The target is a small zinc-ribbon domain-containing protein, and the binder is a nanobody, a single antibody domain whose three variable loops are called CDR1, CDR2 and CDR3.

Target sequence: MNEIKDKILKALYLLENEKEKFSDEKFLKYCETVKTNIIKAFKERNLTKDEAKPLLNRVNKLLDLSEKKTITYEEDTKICPNCSTKNRANANFCRKCGHSLK

Starting nanobody: QVQLQESGGGLVQAGGSLRLSCAASGSDYYINRMGWYRQAPGKQRELVAHSRRSGRTNYADSVKGRFTISRDNAKNTVYLQMNSLKPEDTAVYYCNALEETLEEPYYDYWGQGTQVTVSS

Backbone model:
């Protein structure tokens, strides 16, 4: 029995079915912690891709319903050196001018 | 691999309306955000609108009040209703989808584009 998978499943069940028991801030924090643990478990080979993918999708659904934390990844920015447009931090090309941002 | 299929572009008179559609297929992951960018000849690609799976939307200032983005999550399809069209809205409109995978936290997919031409 995979203890890491079982802990993640229990946490997701709680977050999905009993979210009223959390403040908005705690709910988001626990969702982010679960997401980090899923990705870590995959990278450390404690979960297979087939096991981790549906867990990632479940926690991302929870995070998407919470507008405050999903924005953090998309609101981190970098400035295009060609046209000064703000882009998301992981963008490979400027969304406005197409200049490389790597 | 996510594949984006756009439709609904065309020629329309100023003041007219068009509705763009974009369907995403081939994803095993949760597609967090879908949206539209546009690029006019000789100009840079710019954001038009995004819609999250939760229903939250974001618009460029130049289109607020005239364009409405919507999303059918069951079909992985995003729509752009464009009303009160102006000649400056003439551009190729590109569908965009943002996917988070186990390997890559933000991976962009782009459609091939659909032409929108607004005549005076």
């Amino acid at each position: 029995m995979n203890e890491i998978k079982d802990k993640i499943l229990k946490a997701l069940y709680l977050l999905e079915n009993e979210k009223e028991k959390f403040s908005d801030e705690k709910f988001l924090k626990y969702c982010e912690t679960v997401k980090t643990n899923i990705i870590k478990a995959f990278k450390e080979r404690n979960l297979t891709k087939d096991e981790a993918k549906p867990l990632l999708n479940r926690v991302n659904k929870l995070l998407d319903l919470s507008e405050k934390k999903t924005i953090t990844y998309e609101e981190d920015t970098k400035i295009c050196p060609n046209c000064s447009t703000k882009n998301r931090a992981n963008a490979n090309f400027c969304r406005k001018c197409g200049h490389s941002l790597k | 691999q996510v594949q984006l299929q756009e439709s609904g572009g065309g020629l329309v008179q100023a003041g007219g309306s068009l509705r763009l559609s974009c369907a995403a297929s081939g994803s095993d992951y949760y597609i967090n955000r879908m949206g539209w960018y546009r690029q006019a000849p000789g100009k840079q690609r710019e954001l038009v609108a995004h819609s999250r799976r939760s229903g939250r939307t974001n618009y460029a200032d130049s289109v607020k009040g005239r364009f409405t983005i919507s999303r059918d999550n069951a079909k992985n399809t995003v729509y752009l209703q464009m009303n009160s069209l102006k000649p400056e809205d003439t551009a190729v409109y590109y569908c965009n989808a943002l996917e988070e995978t186990l390997e890559e936290p933000y991976y962009d997919y782009w459609g091939q584009g659909t032409q929108v031409t607004v005549s005076s």

The site spans a helical region of the target, roughly Lys35 to Leu65, the loop that follows it, and part of the zinc ribbon from Arg88 onward. Numbering runs sequentially along each chain, without an antibody numbering scheme.

Every structure and verdict here is computed, and none is measured at the bench. Each candidate carries one or two swaps in the nanobody and is compared with the baseline, the best design so far. The first baseline is the starting nanobody, which has no reliable modelled pose on the target.

## Candidate 1: positions 56 and 106

Is Arg56Glu/Tyr106Lys expected to enhance affinity, reduce it or leave it unchanged?

Prediction: Affinity-reducing. The swaps reverse a charge in CDR2 and replace an aromatic ring with a positive charge in CDR3. Neither design settles into a trustworthy pose, so contacts cannot explain the drop. The baseline stays.

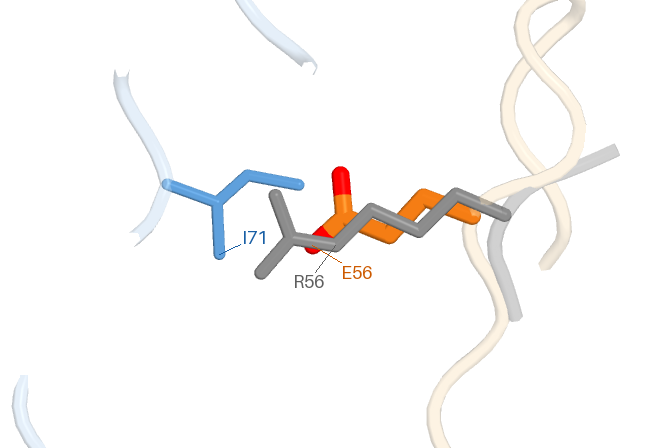
Arg56Glu near target Ile71, with the old binder laid onto the new pose; close-ups show old side chains in gray, new ones in orange and target residues in blue. These views use one predicted model apiece and draw its polar contacts as dashes; the description keeps to bonds found in a majority of the models.

## Candidate 2: positions 33 and 106

Is Arg33Tyr/Tyr106Phe a stronger or weaker predicted binder than the baseline?

Prediction: Weaker. CDR1 trades a positive charge for a ring, and CDR3 loses a hydroxyl. The placement remains uncertain, leaving no structural explanation, and both swaps are dropped.

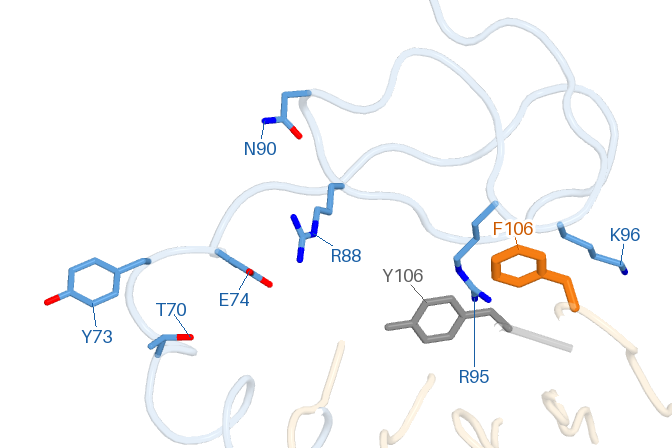
Tyr106Phe with target residues including Tyr73, Glu74, Arg88 and Arg95.

## Candidate 3: positions 56 and 107

Good or bad for modelled binding: Arg56Asn/Tyr107Glu?

Prediction: Good. A pose emerges, with Asn56 in CDR2 grazing the target's Glu67 and Glu107 in CDR3 grazing its Arg95. A more negative nanobody may suit this lysine- and arginine-rich target, but candidate 1 also shifted the net charge that way, so charge alone is not enough. Both swaps enter the baseline.

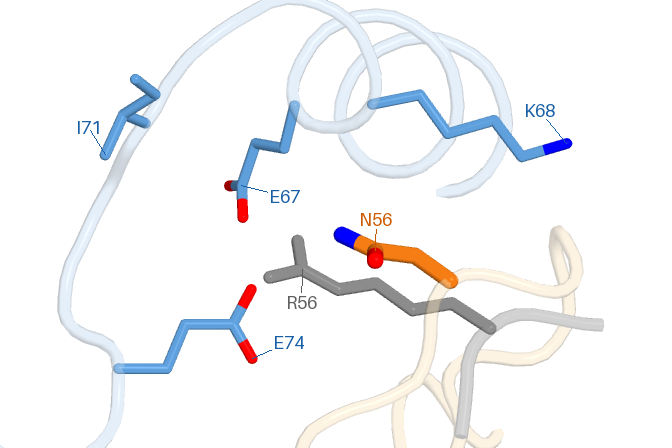
Arg56Asn with target Glu67, Lys68, Ile71 and Glu74.

## Candidate 4: position 53

Does Arg53Ala help or hurt predicted binding?

Prediction: It helps. This CDR2 position makes only glancing contact with the target's Asp64, before and after, but the pose shifts. Removing a long side chain may let the loop settle more comfortably, though the contacts don't establish that. Ala53 is carried forward.

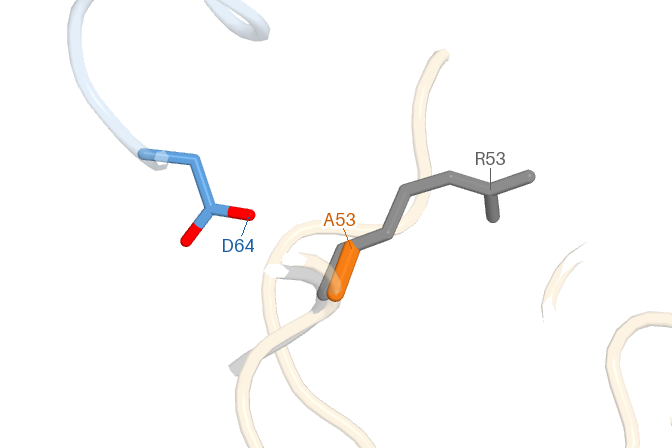
Arg53Ala beside target Asp64.

## Candidate 5: positions 30 and 104

How does Tyr30Glu/Glu104Tyr classify for predicted affinity: enhancing, reducing or neutral?

Prediction: Strongly affinity-reducing. In the baseline, Tyr30 of CDR1 lies against the target's Asn57, Asn60, Lys61 and Asp64, hydrogen-bonding to Asp64 and making a backbone hydrogen bond with Asn57. Glu104 in CDR3 has no lasting contact. The variant has no dependable pose and is discarded. Losing Tyr30 is the likelier cause, although the paired swaps leave that open.

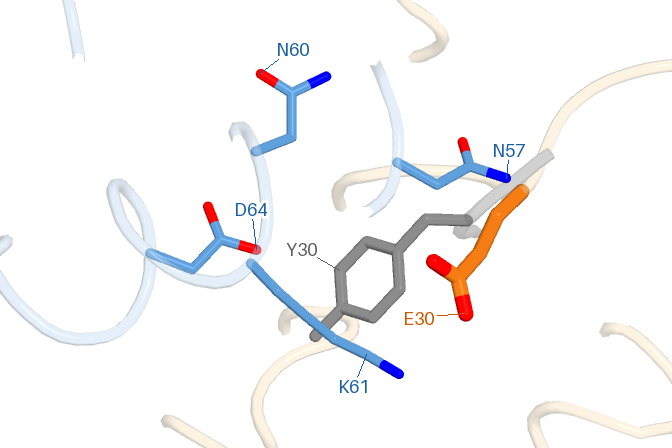
Tyr30Glu with target Asn57, Asn60, Lys61 and Asp64.

## Candidate 6: position 101

Should Thr101Ile bind more strongly or more weakly than the baseline?

Prediction: More weakly. Threonine and isoleucine at this CDR3 position both just brush the target's Leu56, so the greasier side chain finds no extra packing. The pose shifts, bringing framework Tyr37 and Gln44 against the target's Gly98 and His99, respectively. These contacts don't account for the decline, and Thr101 stays.

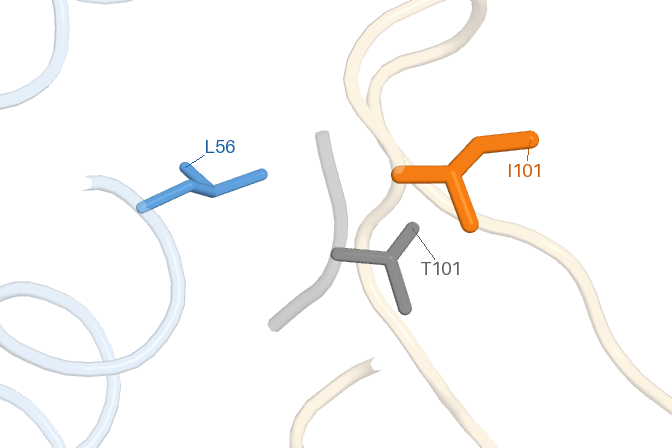
Thr101Ile beside target Leu56.

## Candidate 7: positions 32 and 106

Is Asn32Phe/Tyr106Trp good or bad for predicted binding?

Prediction: Very good. Asn32 in CDR1 only skimmed the target's Asp64, and Tyr106 in CDR3 only skimmed its Arg88. In a shifted pose, Phe32 rests on Asp64 and Ile71, while Trp106 rests on Asn60 and Ile71 and makes a backbone hydrogen bond with Arg88.

Both rings meet the target's hydrophobic Ile71, so burying it is a plausible source of the gain. The credit belongs to the pair, and both swaps join the baseline.

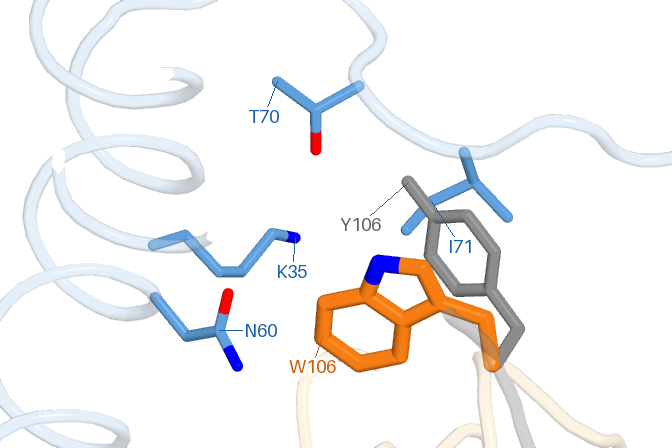
Tyr106Trp with target Lys35, Asn60, Thr70 and Ile71, the old binder laid onto the new pose.

## Candidate 8: positions 28 and 29

Does Asp28Leu/Tyr29Arg help or hurt in the model?

Prediction: It hurts badly. In CDR1, Asp28 forms a salt bridge with the target's Lys53 and a backbone hydrogen bond with Asn57, while Tyr29 leans on Lys53 and Leu56. The swaps remove the acid and put a positive charge where the ring met that lysine, which may be why no clear pose survives. Neither is kept.

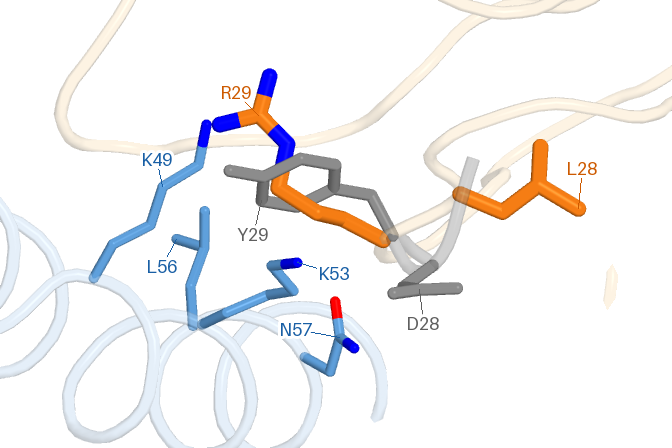
Asp28Leu/Tyr29Arg laid onto the earlier pose, with target Lys49, Lys53, Leu56 and Asn57.

## Candidate 9: positions 54 and 102

Would Ser54Tyr/Leu102Asn be predicted to raise affinity, lower it or do neither?

Prediction: Lower it sharply. Ser54 in CDR2 hydrogen-bonds to the target's Asp64. Leu102 in CDR3 nestles among the target's Phe42, Lys49, Ala52, Lys53 and Leu56, a patch that is largely nonpolar once the lysine stems are counted. Bulk at the first position or polarity at the second could explain why the pose becomes unreliable. The baseline holds.

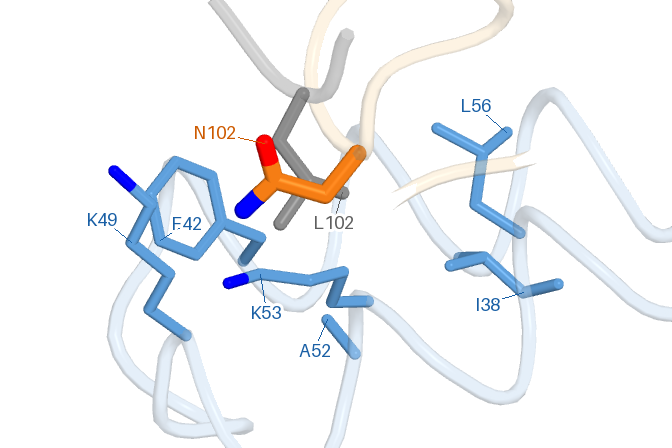
Leu102Asn laid onto the earlier pose, with target Ile38, Phe42, Lys49, Ala52, Lys53 and Leu56.

## Candidate 10: position 30

Does Tyr30Gln make a stronger or weaker binder in the model?

Prediction: Much weaker. This swap alone leaves no convincing pose. Glutamine can still donate a hydrogen bond, but it lacks the flat ring that Tyr30 spreads across the target's Asn57, Asn60 and Lys61. Polarity by itself appears insufficient, and Tyr30 remains.

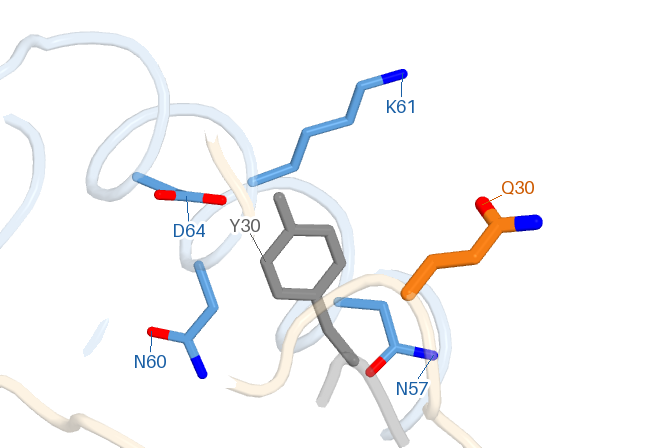
Tyr30Gln laid onto the earlier pose, with target Asn57, Asn60, Lys61 and Asp64.

## Candidate 11: position 102

Good or bad for computed binding: Leu102Tyr?

Prediction: Very bad. Leucine's fit between the target's Phe42, Ala52 and Leu56 gives way to an uncertain placement. Tyrosine is longer, flatter and polar at its tip. Taken with the asparagine of candidate 9, this suggests that the patch prefers a compact, wholly nonpolar side chain. Leu102 is retained.

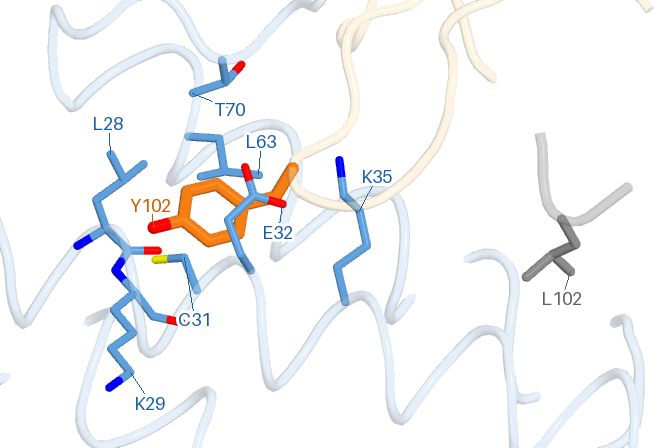
Leu102Tyr laid onto the earlier pose, with target residues including Leu28, Cys31, Lys35 and Leu63.

## Candidate 12: position 100

Is Glu100Tyr expected to help or hurt?

Prediction: It hurts a great deal. Glu100 in CDR3 packs and forms a salt bridge with the target's Lys35, and hydrogen-bonds to Asn60. Tyr100 instead lies against Asn60 and Tyr73, with a hydrogen bond to the latter. The new contacts apparently cannot make up for the lost charge pair, so the glutamate stays.

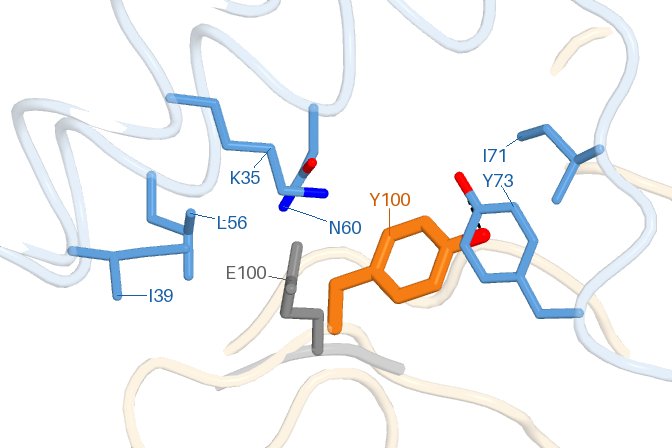
Glu100Tyr with target Lys35, Ile39, Leu56, Asn60, Ile71 and Tyr73.

## Candidate 13: position 54

Is the predicted effect of Ser54Ala affinity-enhancing, affinity-reducing or neutral?

Prediction: Strongly affinity-reducing. Ser54 holds the target's Asp64 through both side-chain and backbone hydrogen bonds. Alanine removes only the hydroxyl, yet the model can no longer place the nanobody with confidence. Since the tyrosine in candidate 9 also accompanied a large drop, the position seems to need a hydroxyl close to the backbone. Ser54 is kept.

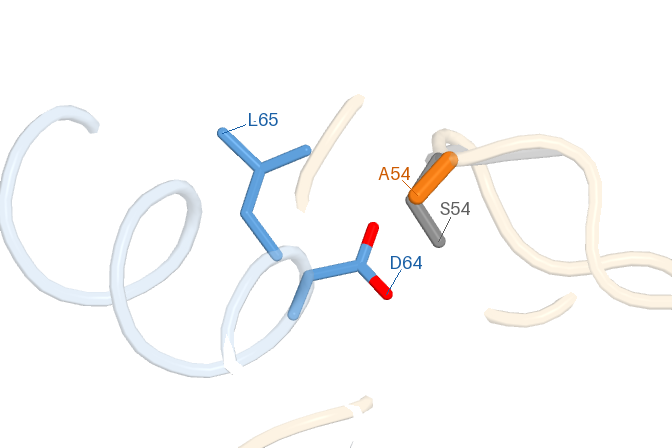
Ser54Ala laid onto the earlier pose, with target Asp64 and Leu65.

## Candidate 14: position 56

Is Asn56Arg modelled as stronger or weaker than the baseline?

Prediction: Stronger. Asn56 has no persistent target contact by this stage. The longer arginine hydrogen-bonds to the backbone of the target's Glu67, and the nanobody's Arg52 gains a hydrogen bond to the backbone of Lys69.

Arg56 enters the baseline, restoring the starting residue. Candidate 3 may therefore have owed its gain to Glu107, or the best residue here may have changed with the pose.

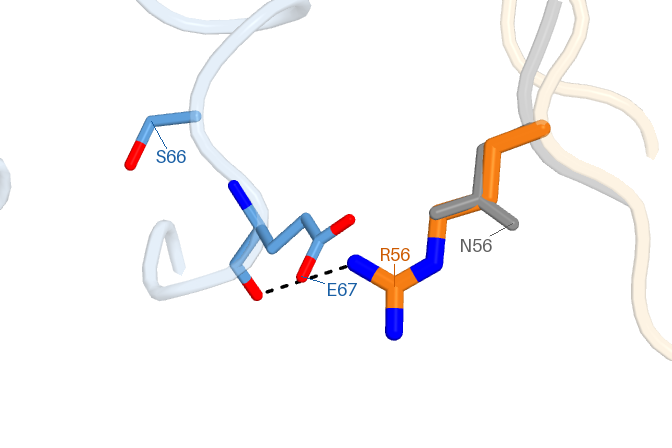
Asn56Arg with target Ser66 and Glu67, the old binder laid onto the new pose.

## Candidate 15: position 30

Is Tyr30Trp good or bad for expected binding?

Prediction: Very bad. Tryptophan is aromatic too, but it is wider and lacks the hydroxyl that tyrosine can offer the target's Asp64. No reliable pose remains. With glutamine and glutamate variants also faring poorly, tyrosine's particular combination of ring and hydroxyl seems to matter. The baseline is unchanged.

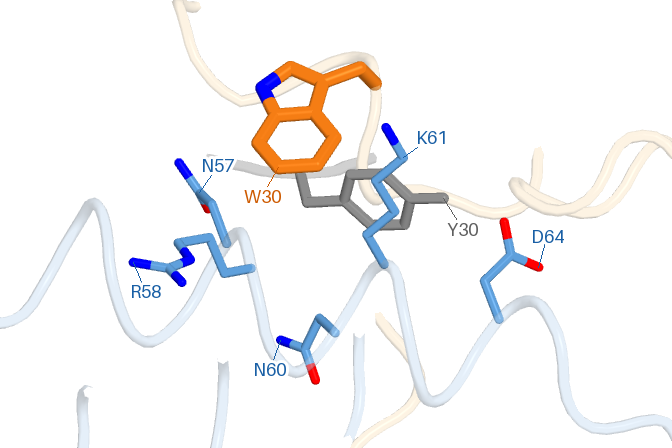
Tyr30Trp laid onto the earlier pose, with target Asn57, Arg58, Asn60, Lys61 and Asp64.

## Candidate 16: positions 30 and 98

Does Tyr30Gln/Leu98Trp help or hurt the computed binding?

Prediction: It hurts severely. Gln30 keeps only the backbone hydrogen bond with the target's Asn57. In CDR3, Leu98 sat on the target's Ile71 and Tyr73, whereas Trp98 makes no stable contact.

The nanobody's Arg56 gains a salt bridge with Glu67, but Phe32 leaves Ile71, Arg52 loses its bond to Lys69, and Glu100 stops packing on Lys35. Tyr30Gln was already damaging alone, so the tryptophan's share is unclear. Both swaps are dropped.

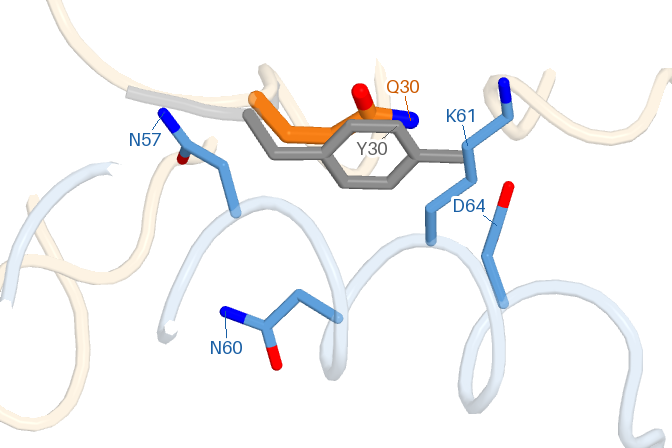
Tyr30Gln with target Asn57, Asn60, Lys61 and Asp64.

## What the predictions favor

The best design is candidate 14, which differs from the start by Asn32Phe/Arg53Ala/Tyr106Trp/Tyr107Glu. It has a confidently modelled interface and is predicted to bind far better than the starting nanobody.

Final nanobody: QVQLQESGGGLVQAGGSLRLSCAASGSDYYIFRMGWYRQAPGKQRELVAHSRASGRTNYADSVKGRFTISRDNAKNTVYLQMNSLKPEDTAVYYCNALEETLEEPWEDYWGQGTQVTVSS

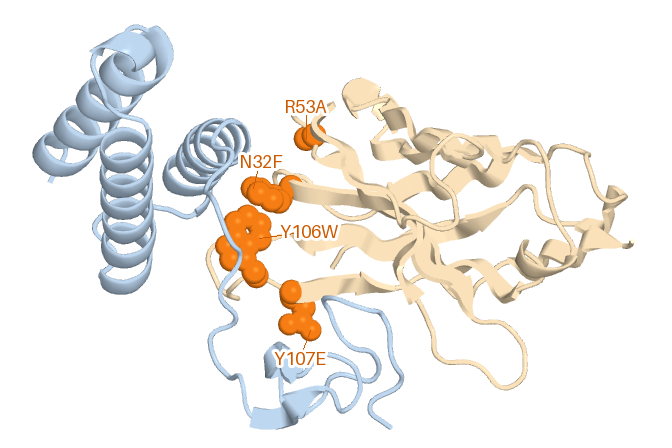
The final complex, with the target in pale blue, the binder in pale orange and side chains that differ from the start as orange spheres.

The predictions favor hydrophobic cover at two places on the target. Ile71 takes the nanobody's Phe32, Leu98 and Trp106, the last two also reaching Tyr73. The patch around target Phe42 and Leu56 takes a compact leucine at position 102. Framework residues add contacts with the zinc ribbon, including Arg45 and Trp110 on target Phe93.

The target's Asp64 gathers polar partners: tyrosine at nanobody position 30, serine at 54 and a salt bridge from Arg52. Nearby, Arg56 has the reach to bond with the target's loop backbone. Acids meet the target's positive charges, pairing Asp28 with Lys53, Glu100 with Lys35, Glu103 with Lys49 and Glu107 with Arg88, though only Glu100 was swapped on its own.

The predictions argue against replacing Tyr30, removing the Ser54 hydroxyl, making position 102 bulkier or more polar, or trading away a salt bridge for a ring. Added bulk fares best where it covers a nonpolar target residue without displacing a well-matched contact.